Biochemist: The target is a Streptomyces peptidase inhibitor family I36 protein: MGTTAHAAQSAQSAQSAQSVQSVQGEPTVRIMAGSCSSGNFCMFDLVNYNAGSTTSTNLWRDIVHDDDNFAGNHWRDGNGNLTTQVMDNRTSSVKNESGCRVYLWSNPGYSGENIAYSDGSWDPDLGARPFVGDNAASSADFSC

The starting antibody Fv, with heavy (HC) and light (LC) chains each numbered sequentially, is: VH: EVQLVESGGGLVQPGGSLRLSCAASGFTDSSSVTHWVRQAPGKGLEWVAAINHNGGSTYYADSVKGRFTISADTSKNTAYLQMNSLRAEDTAVYYCSRYYLPENQRVWGQGTLVTVSS VL: DIQMTQSPSSLSASVGDRVTITCRASQDIFYNLAWYQQKPGKAPKLLIYSADRLQSGVPSRFSGSRSGTDFTLTISSLQPEDFATYYCQQSFNSPLTFGQGTKVEIK

Here is the predicted structure of the unmutated complex.
Amino acid sequence: MGTTAHAAQSAQSAQSAQSVQSVQGEPTVRIMAGSCSSGNFCMFDLVNYNAGSTTSTNLWRDIVHDDDNFAGNHWRDGNGNLTTQVMDNRTSSVKNESGCRVYLWSNPGYSGENIAYSDGSWDPDLGARPFVGDNAASSADFSC
Amino acid sequence: EVQLVESGGGLVQPGGSLRLSCAASGFTDSSSVTHWVRQAPGKGLEWVAAINHNGGSTYYADSVKGRFTISADTSKNTAYLQMNSLRAEDTAVYYCSRYYLPENQRVWGQGTLVTVSS
Amino acid sequence: DIQMTQSPSSLSASVGDRVTITCRASQDIFYNLAWYQQKPGKAPKLLIYSADRLQSGVPSRFSGSRSGTDFTLTISSLQPEDFATYYCQQSFNSPLTFGQGTKVEIK
């Protein structure tokens, strides 16, 4: 039941660690900071894709479809659990592995100022982006 | 009928100060970012500064960092550019610009001239 | 800082010509590039945002495209009112640098 060993993980991919729990029980899944599975647009609460975070401060969320209002979304923590912490106006870095162009918007409903990310692009610090800055994104849509 | 109106330009000696204002009228939204862009006589456009009204983050071009301060007063729907330690190369028309959400358009003011000369 | 290298610095063309103007970014800005038109004595007017998106109210003869860090503004059939100076601006990283401009003169 559960894992007593969160492997001391190197920079190896943690994408499979988000996968299905075992038949004998529900293991605790540890999510490596900065992981982003293929097909996803991944958002991180901290700069540099949550580098240096603890399990409780490794706040992340991935999406595969448009999201018209981040106020309706909660962050997941380093165990993969949904938290009570709302995403809206809290994104500091992103990775786009979605296969699509993704727009981040300053307002809900894909409106206001925007910044666009190519497939495969990563942005370590939204604070450097005047149009949609640090802790300011409120919606995202995909252009495929 | 939305407008941005710059004011506060004029003639000033090197080392002097001016405060520019960017007053918004007819805006029914809260804009997220105000930009200042300048254009020296006969020259191209140069981005100067921006303020994100959400959270108050400020950004500056290297040529003005430490000398200019951008601010906003949301109760007056006005942004400001405080320009200190002015130099001859700061001589330009200064424009402000802001996104207007209901019309999905970027609005510009008419510009205000700043001349820095002995 | 991201340098925006715009070319040509000027061009002359006849009404009806296809005109292209290019910008190159010194580093990746993804799609975060705008094109502006400026007529003498006037503020700039946004034509294209996000590299290839036409701003509302702008004639469809204007278009933008991206190939890596190379960006192109195209006017498919030049009109007399298109006499102006055109600027690109990257909208990704502070400072939000402009290209040096392209003056388009009607023959």

Structural biologist: All structures and binding effects here come from computation rather than measurement.

Biochemist: What happens with HC Ser32→Tyr plus LC Ser91→Tyr?

Structural biologist: HC Ser32 grazes target Ser106 and Glu113, while LC Ser91 rests against target Phe131. Predicted binding is far weaker, and the complex cannot be placed reliably. Two large rings may crowd the interface, though neither can be blamed individually.

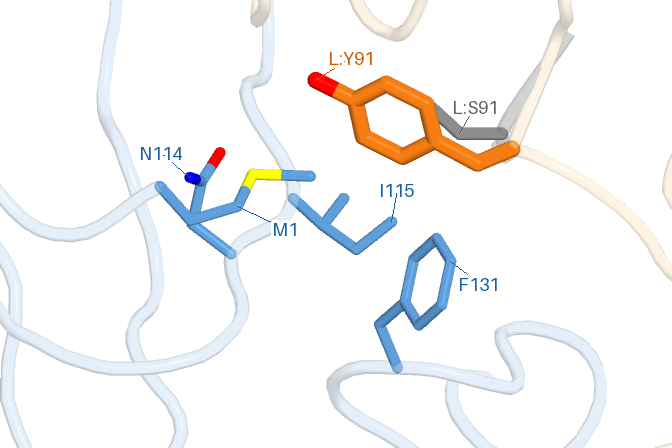
LC Ser91→Tyr near target Asn114, Ile115 and Phe131, with the old side chain gray, the new orange and the target blue. These views use one predicted model apiece and draw its polar contacts as dashes; the text counts only contacts that most of the models share.

Biochemist: And LC Ser91→Thr alone?

Structural biologist: Again the serine meets target Phe131. This mutant ranks higher and becomes the parent. Threonine keeps the contact, and its extra methyl probably fits more snugly against the ring.

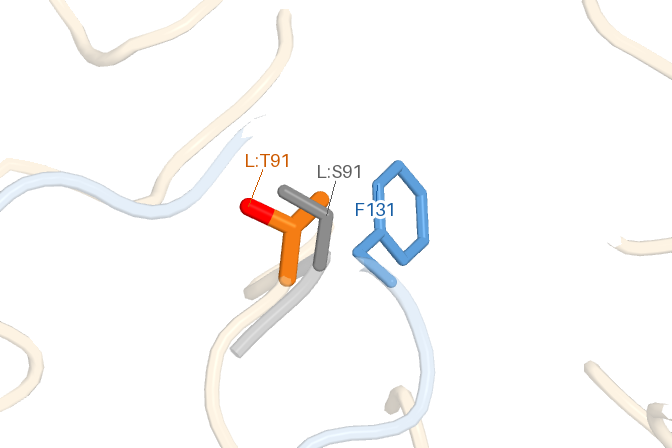
LC Ser91→Thr beside target Phe131.

Biochemist: What about HC Tyr99→Ile?

Structural biologist: The tyrosine lies against target Gly112. The mutant is predicted to bind better and is carried forward. Isoleucine still touches Gly112, HC His35 gains a hydrogen bond to target Glu113, and HC Asn104 now contacts target Ser111 and bonds to the Gly112 backbone. Removing the ring may let these neighbours settle closer.

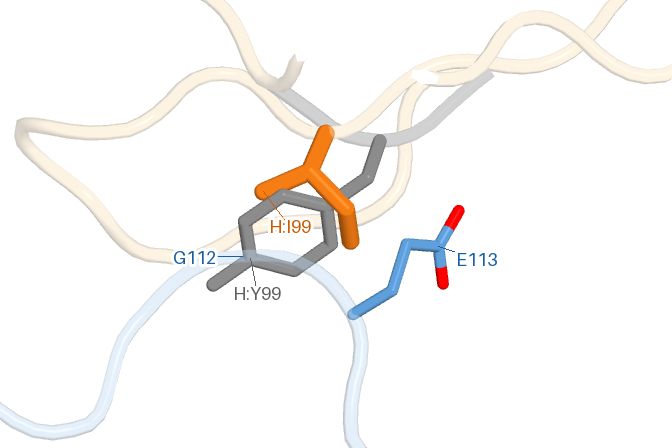
HC Tyr99→Ile with target Gly112 and Glu113.

Biochemist: How does HC Tyr59→Val fare?

Structural biologist: Tyr59 hydrogen-bonds to the target's Gly127 backbone and leans on its Pro130. Predicted binding is weaker. Valine, short and without a hydroxyl, loses the bond and only brushes Pro130. HC Asn52 also loses its bond to the target's Val132 backbone, suggesting a looser hold on this loop.

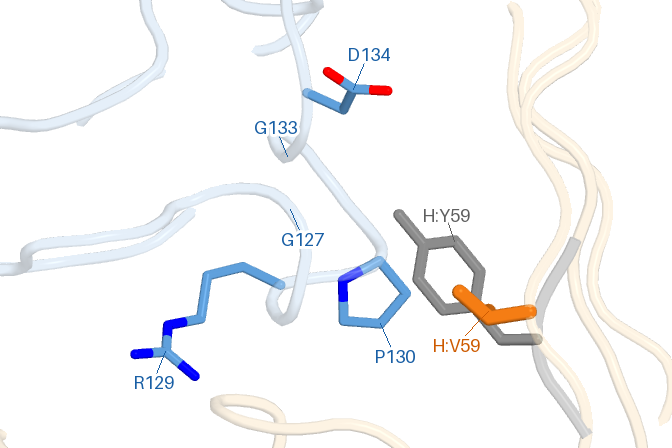
HC Tyr59→Val near target Gly127 and Pro130.

Biochemist: What does LC Tyr31→Gln do?

Structural biologist: This tyrosine sits against target Arg101 and Ser118. The mutant ranks lower. Glutamine still touches Arg101 and hydrogen-bonds to Ser118, but LC Ser94 loses its backbone bond with target Ala128. A polar contact apparently cannot substitute for the ring.

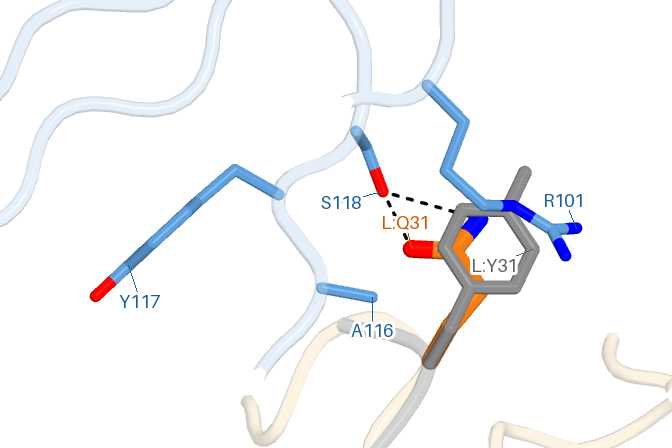
LC Tyr31→Gln with target Arg101 and Ser118.

Biochemist: And LC Tyr31→Phe?

Structural biologist: Starting from the same tyrosine contacts, predicted binding is about unchanged, so the parent stays. Phenylalanine touches both target Arg101 and Ser118, suggesting that the hydroxyl is dispensable.

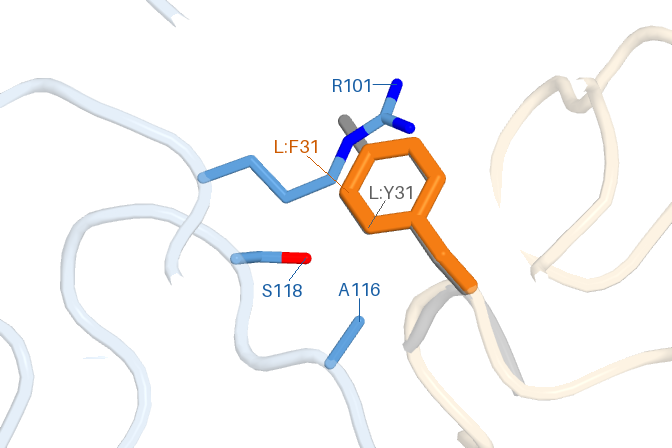
LC Tyr31→Phe with target Arg101 and Ser118.

Biochemist: What about HC Arg106→Glu with LC Arg53→Lys?

Structural biologist: HC Arg106 forms a salt bridge with target Glu113, and LC Arg53 touches and hydrogen-bonds to target Tyr103. The pair is predicted to bind far worse. The glutamate makes no lasting contact, and HC His35 loses its Glu113 bond. Lysine touches Tyr103 without bonding and sits near the positive target Arg101. Charge repulsion could hurt at either site.

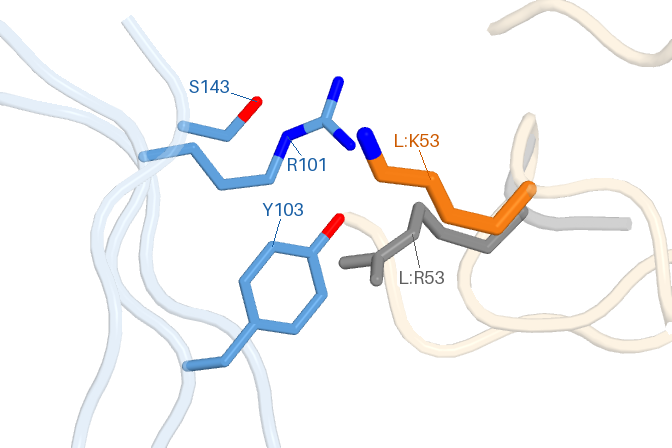
LC Arg53→Lys near target Arg101 and Tyr103.

Biochemist: How about LC Arg53→Tyr alone?

Structural biologist: That replaces the arginine bonded to target Tyr103. The mutant ranks about level with the parent, which stays. The new tyrosine hardly reaches Tyr103, so that bond seems inessential.

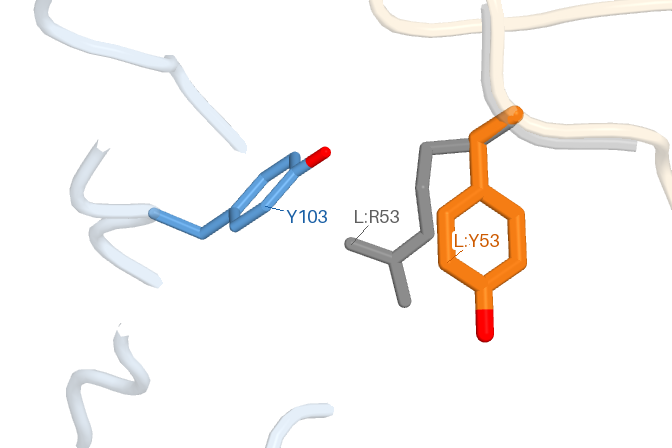
LC Arg53→Tyr beside target Tyr103.

Biochemist: And LC Tyr31→Leu?

Structural biologist: The parent's ring lies against target Arg101 and Ser118. Predicted binding is far weaker. Leucine touches both, plus target Ala116, but LC Phe30, Asn32 and Arg66 lose contacts with target Tyr117, Ile115 and Ser118, respectively. Taken with glutamine and phenylalanine, this suggests a need for a flat aromatic ring, beyond mere hydrophobicity.

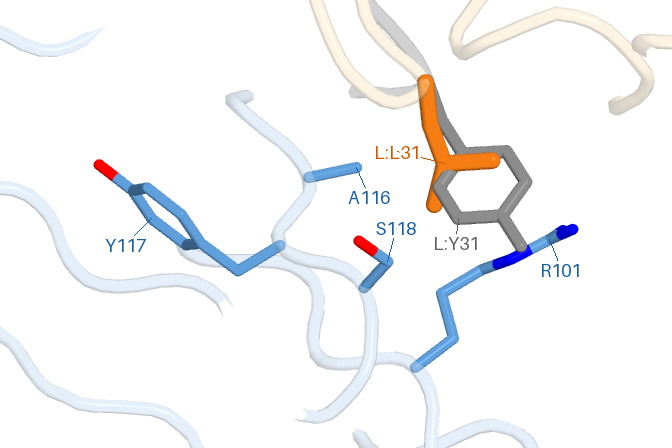
LC Tyr31→Leu with target Arg101, Ala116 and Ser118.

Biochemist: What does HC Arg106→Lys do?

Structural biologist: The arginine pairs with target Glu113. This mutant is predicted to bind worse. Lysine retains the salt bridge, although LC Tyr49 loses contact with target Asn114. Charge alone seems insufficient; arginine's broad guanidinium group may offer better bonding geometry.

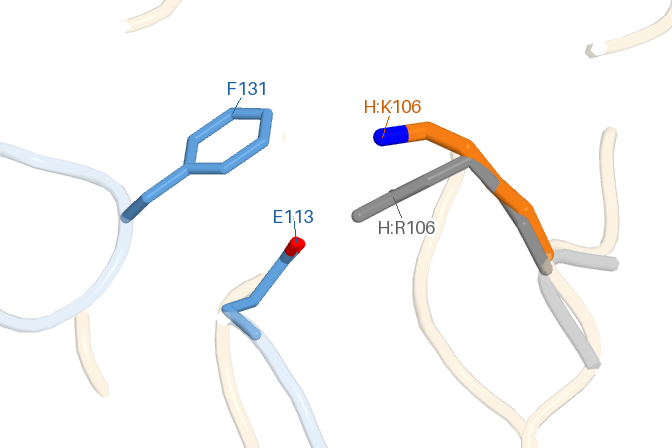
HC Arg106→Lys with target Glu113 and Phe131.

Biochemist: What about HC Ile99→Ser with LC Gln27→Arg?

Structural biologist: HC Ile99 touches target Gly112, while LC Gln27 has no persistent target contact. The mutant ranks lower. The arginine finds no partner either. Serine still meets Gly112, but the bond from HC His35 to target Glu113 disappears. Serine may be too small to support its neighbours, though its effect is not isolated.

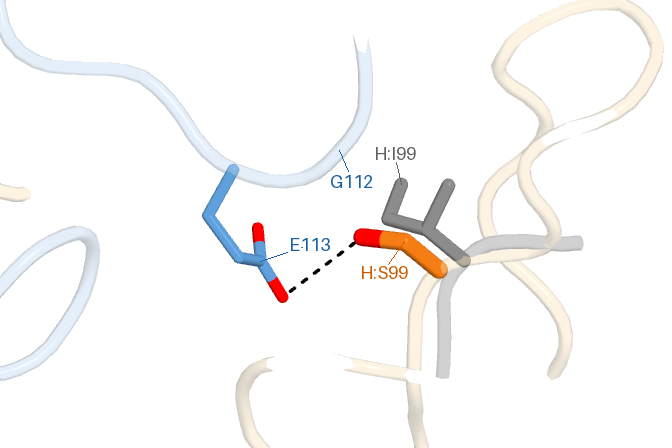
HC Ile99→Ser with target Gly112 and Glu113.

Biochemist: And HC Arg106→Phe with LC Asn32→Leu?

Structural biologist: HC Arg106 makes the salt bridge to target Glu113. LC Asn32 nestles against target Ile115 and Ala116, bonding to the latter's backbone. Predicted binding is far weaker, with no dependable arrangement of the complex. Neither hydrophobic side chain can make those polar interactions, and either loss could matter.

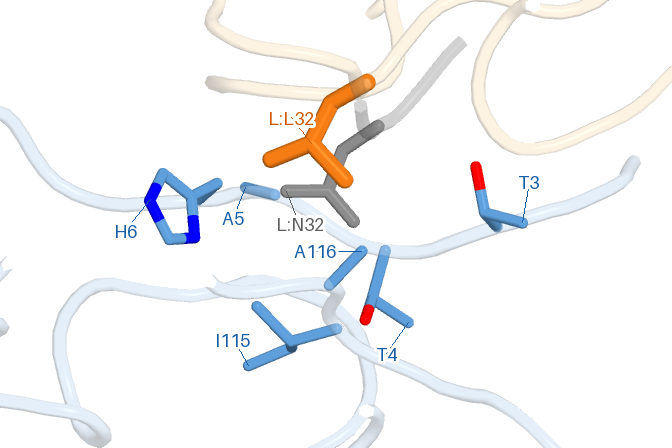
LC Asn32→Leu near target Ile115 and Ala116.

Biochemist: How does HC Leu101→Met with LC Asp52→Arg fare?

Structural biologist: HC Leu101 contacts target Asn107 and Ser111, and LC Asp52 forms a salt bridge with target Arg101. The mutant ranks far lower. Methionine trades Ser111 for target Gly112, and the new arginine puts positive charge against Arg101. LC Arg53 gains a salt bridge to target Asp141, evidently without compensating. Repulsion is a plausible cause, but methionine may contribute.

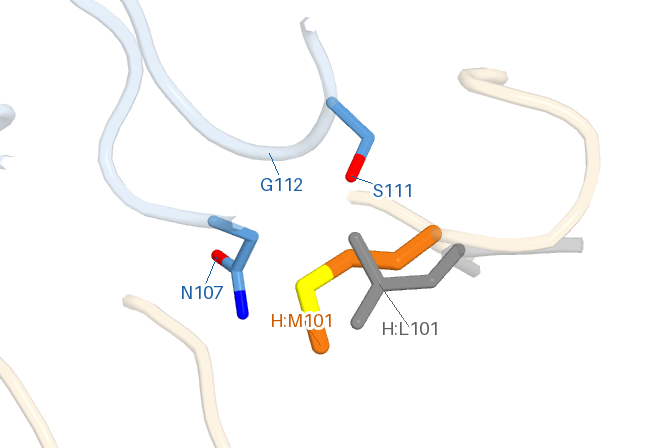
HC Leu101→Met with target Asn107, Ser111 and Gly112.

Biochemist: What about HC Ser32→Asp?

Structural biologist: In the current parent, this serine has no consistent target contact. Predicted binding stays much the same, and the serine is retained. Aspartate hydrogen-bonds to target Ser106, perhaps only repaying the cost of shedding water.

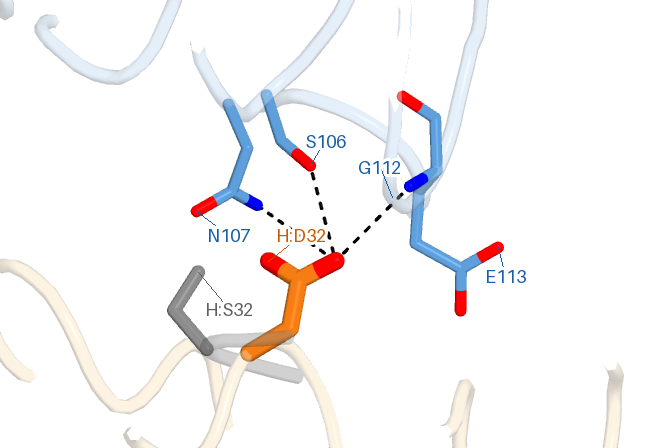
HC Ser32→Asp near target Ser106 and Asn107.

Biochemist: And HC Val33→Asn with LC Phe92→Trp?

Structural biologist: HC Val33 rests against target Glu113, and LC Phe92 against target Ile115 and Arg129. This mutant is predicted to bind better and becomes the parent. Asparagine hydrogen-bonds to Glu113 and the target's Phe131 backbone. Tryptophan keeps the old contacts and reaches target Tyr117 and Asp123, although LC Phe30 and Tyr49 lose contacts. Both polar pairing and a broader ring could help, and the credit cannot be divided.

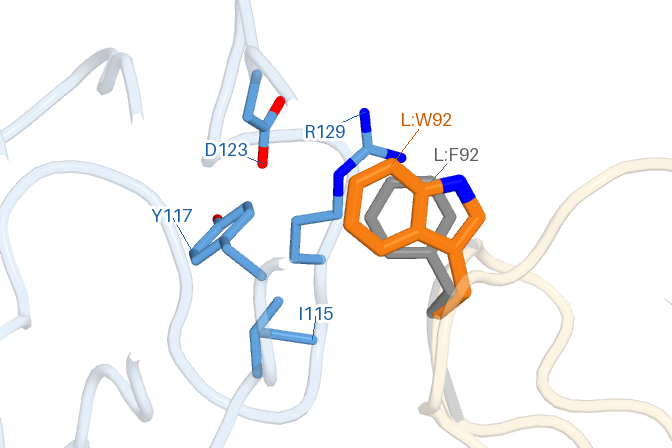
LC Phe92→Trp with target Ile115, Tyr117, Asp123 and Arg129.

Biochemist: What happens with LC Asn32→Glu plus LC Asp52→Asn?

Structural biologist: Asn32 touches target Ile115 and Ala116 and bonds to the Ala116 backbone, while Asp52 pairs with target Arg101. The mutant is predicted to bind far worse. Glutamate keeps the backbone bond and the Ile115 contact, but Asn52 only skims Arg101, and LC Phe30, Tyr31 and Ser50 lose contacts. The missing salt bridge, a charge beside hydrophobic Ile115, or both may be responsible.

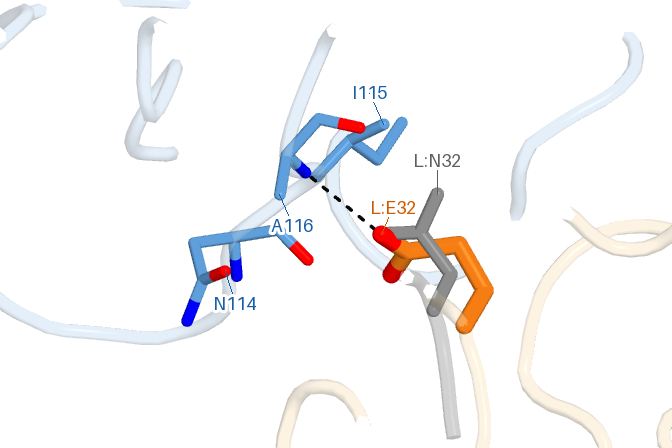
LC Asn32→Glu with target Asn114, Ile115 and Ala116.

Biochemist: And LC Phe30→Tyr?

Structural biologist: The phenylalanine lies against target Ser121. The ranking is essentially unchanged, so the parent stays. Tyrosine makes the same contact, and its hydroxyl appears to add nothing.

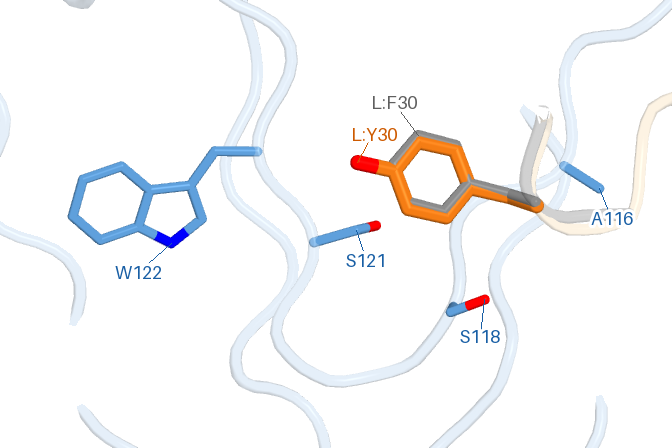
LC Phe30→Tyr near target Ser118 and Ser121.

Biochemist: Which design is best overall?

Structural biologist: The one carrying HC Val33→Asn, HC Tyr99→Ile, LC Ser91→Thr and LC Phe92→Trp. It ranks far higher than the start, with a confidently predicted interface. Its sequence is: VH: EVQLVESGGGLVQPGGSLRLSCAASGFTDSSSNTHWVRQAPGKGLEWVAAINHNGGSTYYADSVKGRFTISADTSKNTAYLQMNSLRAEDTAVYYCSRIYLPENQRVWGQGTLVTVSS VL: DIQMTQSPSSLSASVGDRVTITCRASQDIFYNLAWYQQKPGKAPKLLIYSADRLQSGVPSRFSGSRSGTDFTLTISSLQPEDFATYYCQQTWNSPLTFGQGTKVEIK

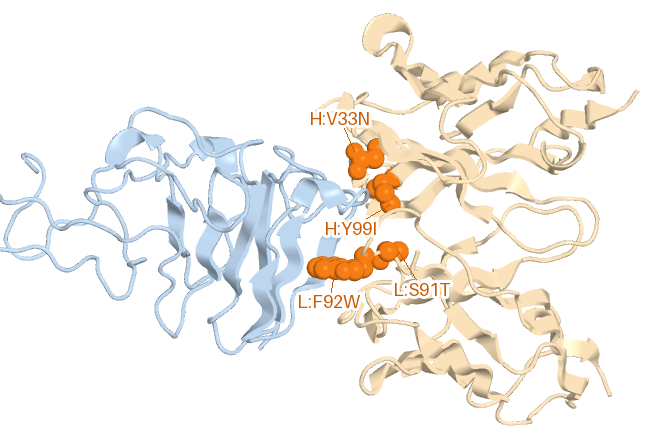
The whole final complex, with the target pale blue, the binder pale orange and side chains differing from the start as orange spheres.

Biochemist: What does this target want from a binder?

Structural biologist: Around target Gly112 and Glu113, the predictions favor arginine at HC 106 and a medium-sized hydrophobic residue at HC 99, with HC His35 and Asn33 supplying hydrogen bonds. Along the target's Gly127 to Phe131 stretch, they favor tyrosine at HC 59 and threonine at LC 91. Tryptophan at LC 92 spans target Ile115 to Arg129, though its benefit is seen only together with HC Asn33.

Near target Arg101, they favor an aromatic ring at LC 31. Aspartate at LC 52, for that salt bridge, and asparagine at LC 32, for the target's Ala116 backbone, also look worth keeping, though both are changed only in double mutants. LC 30, LC 53 and HC 32 each tolerate an alternative without gain.

The predictions argue against losing the rings at LC 31 and HC 59, or swapping HC Arg106 even for lysine. More tentatively, they discourage adding tyrosines at HC 32 and LC 91 together, and placing like charges opposite target Glu113 or Arg101.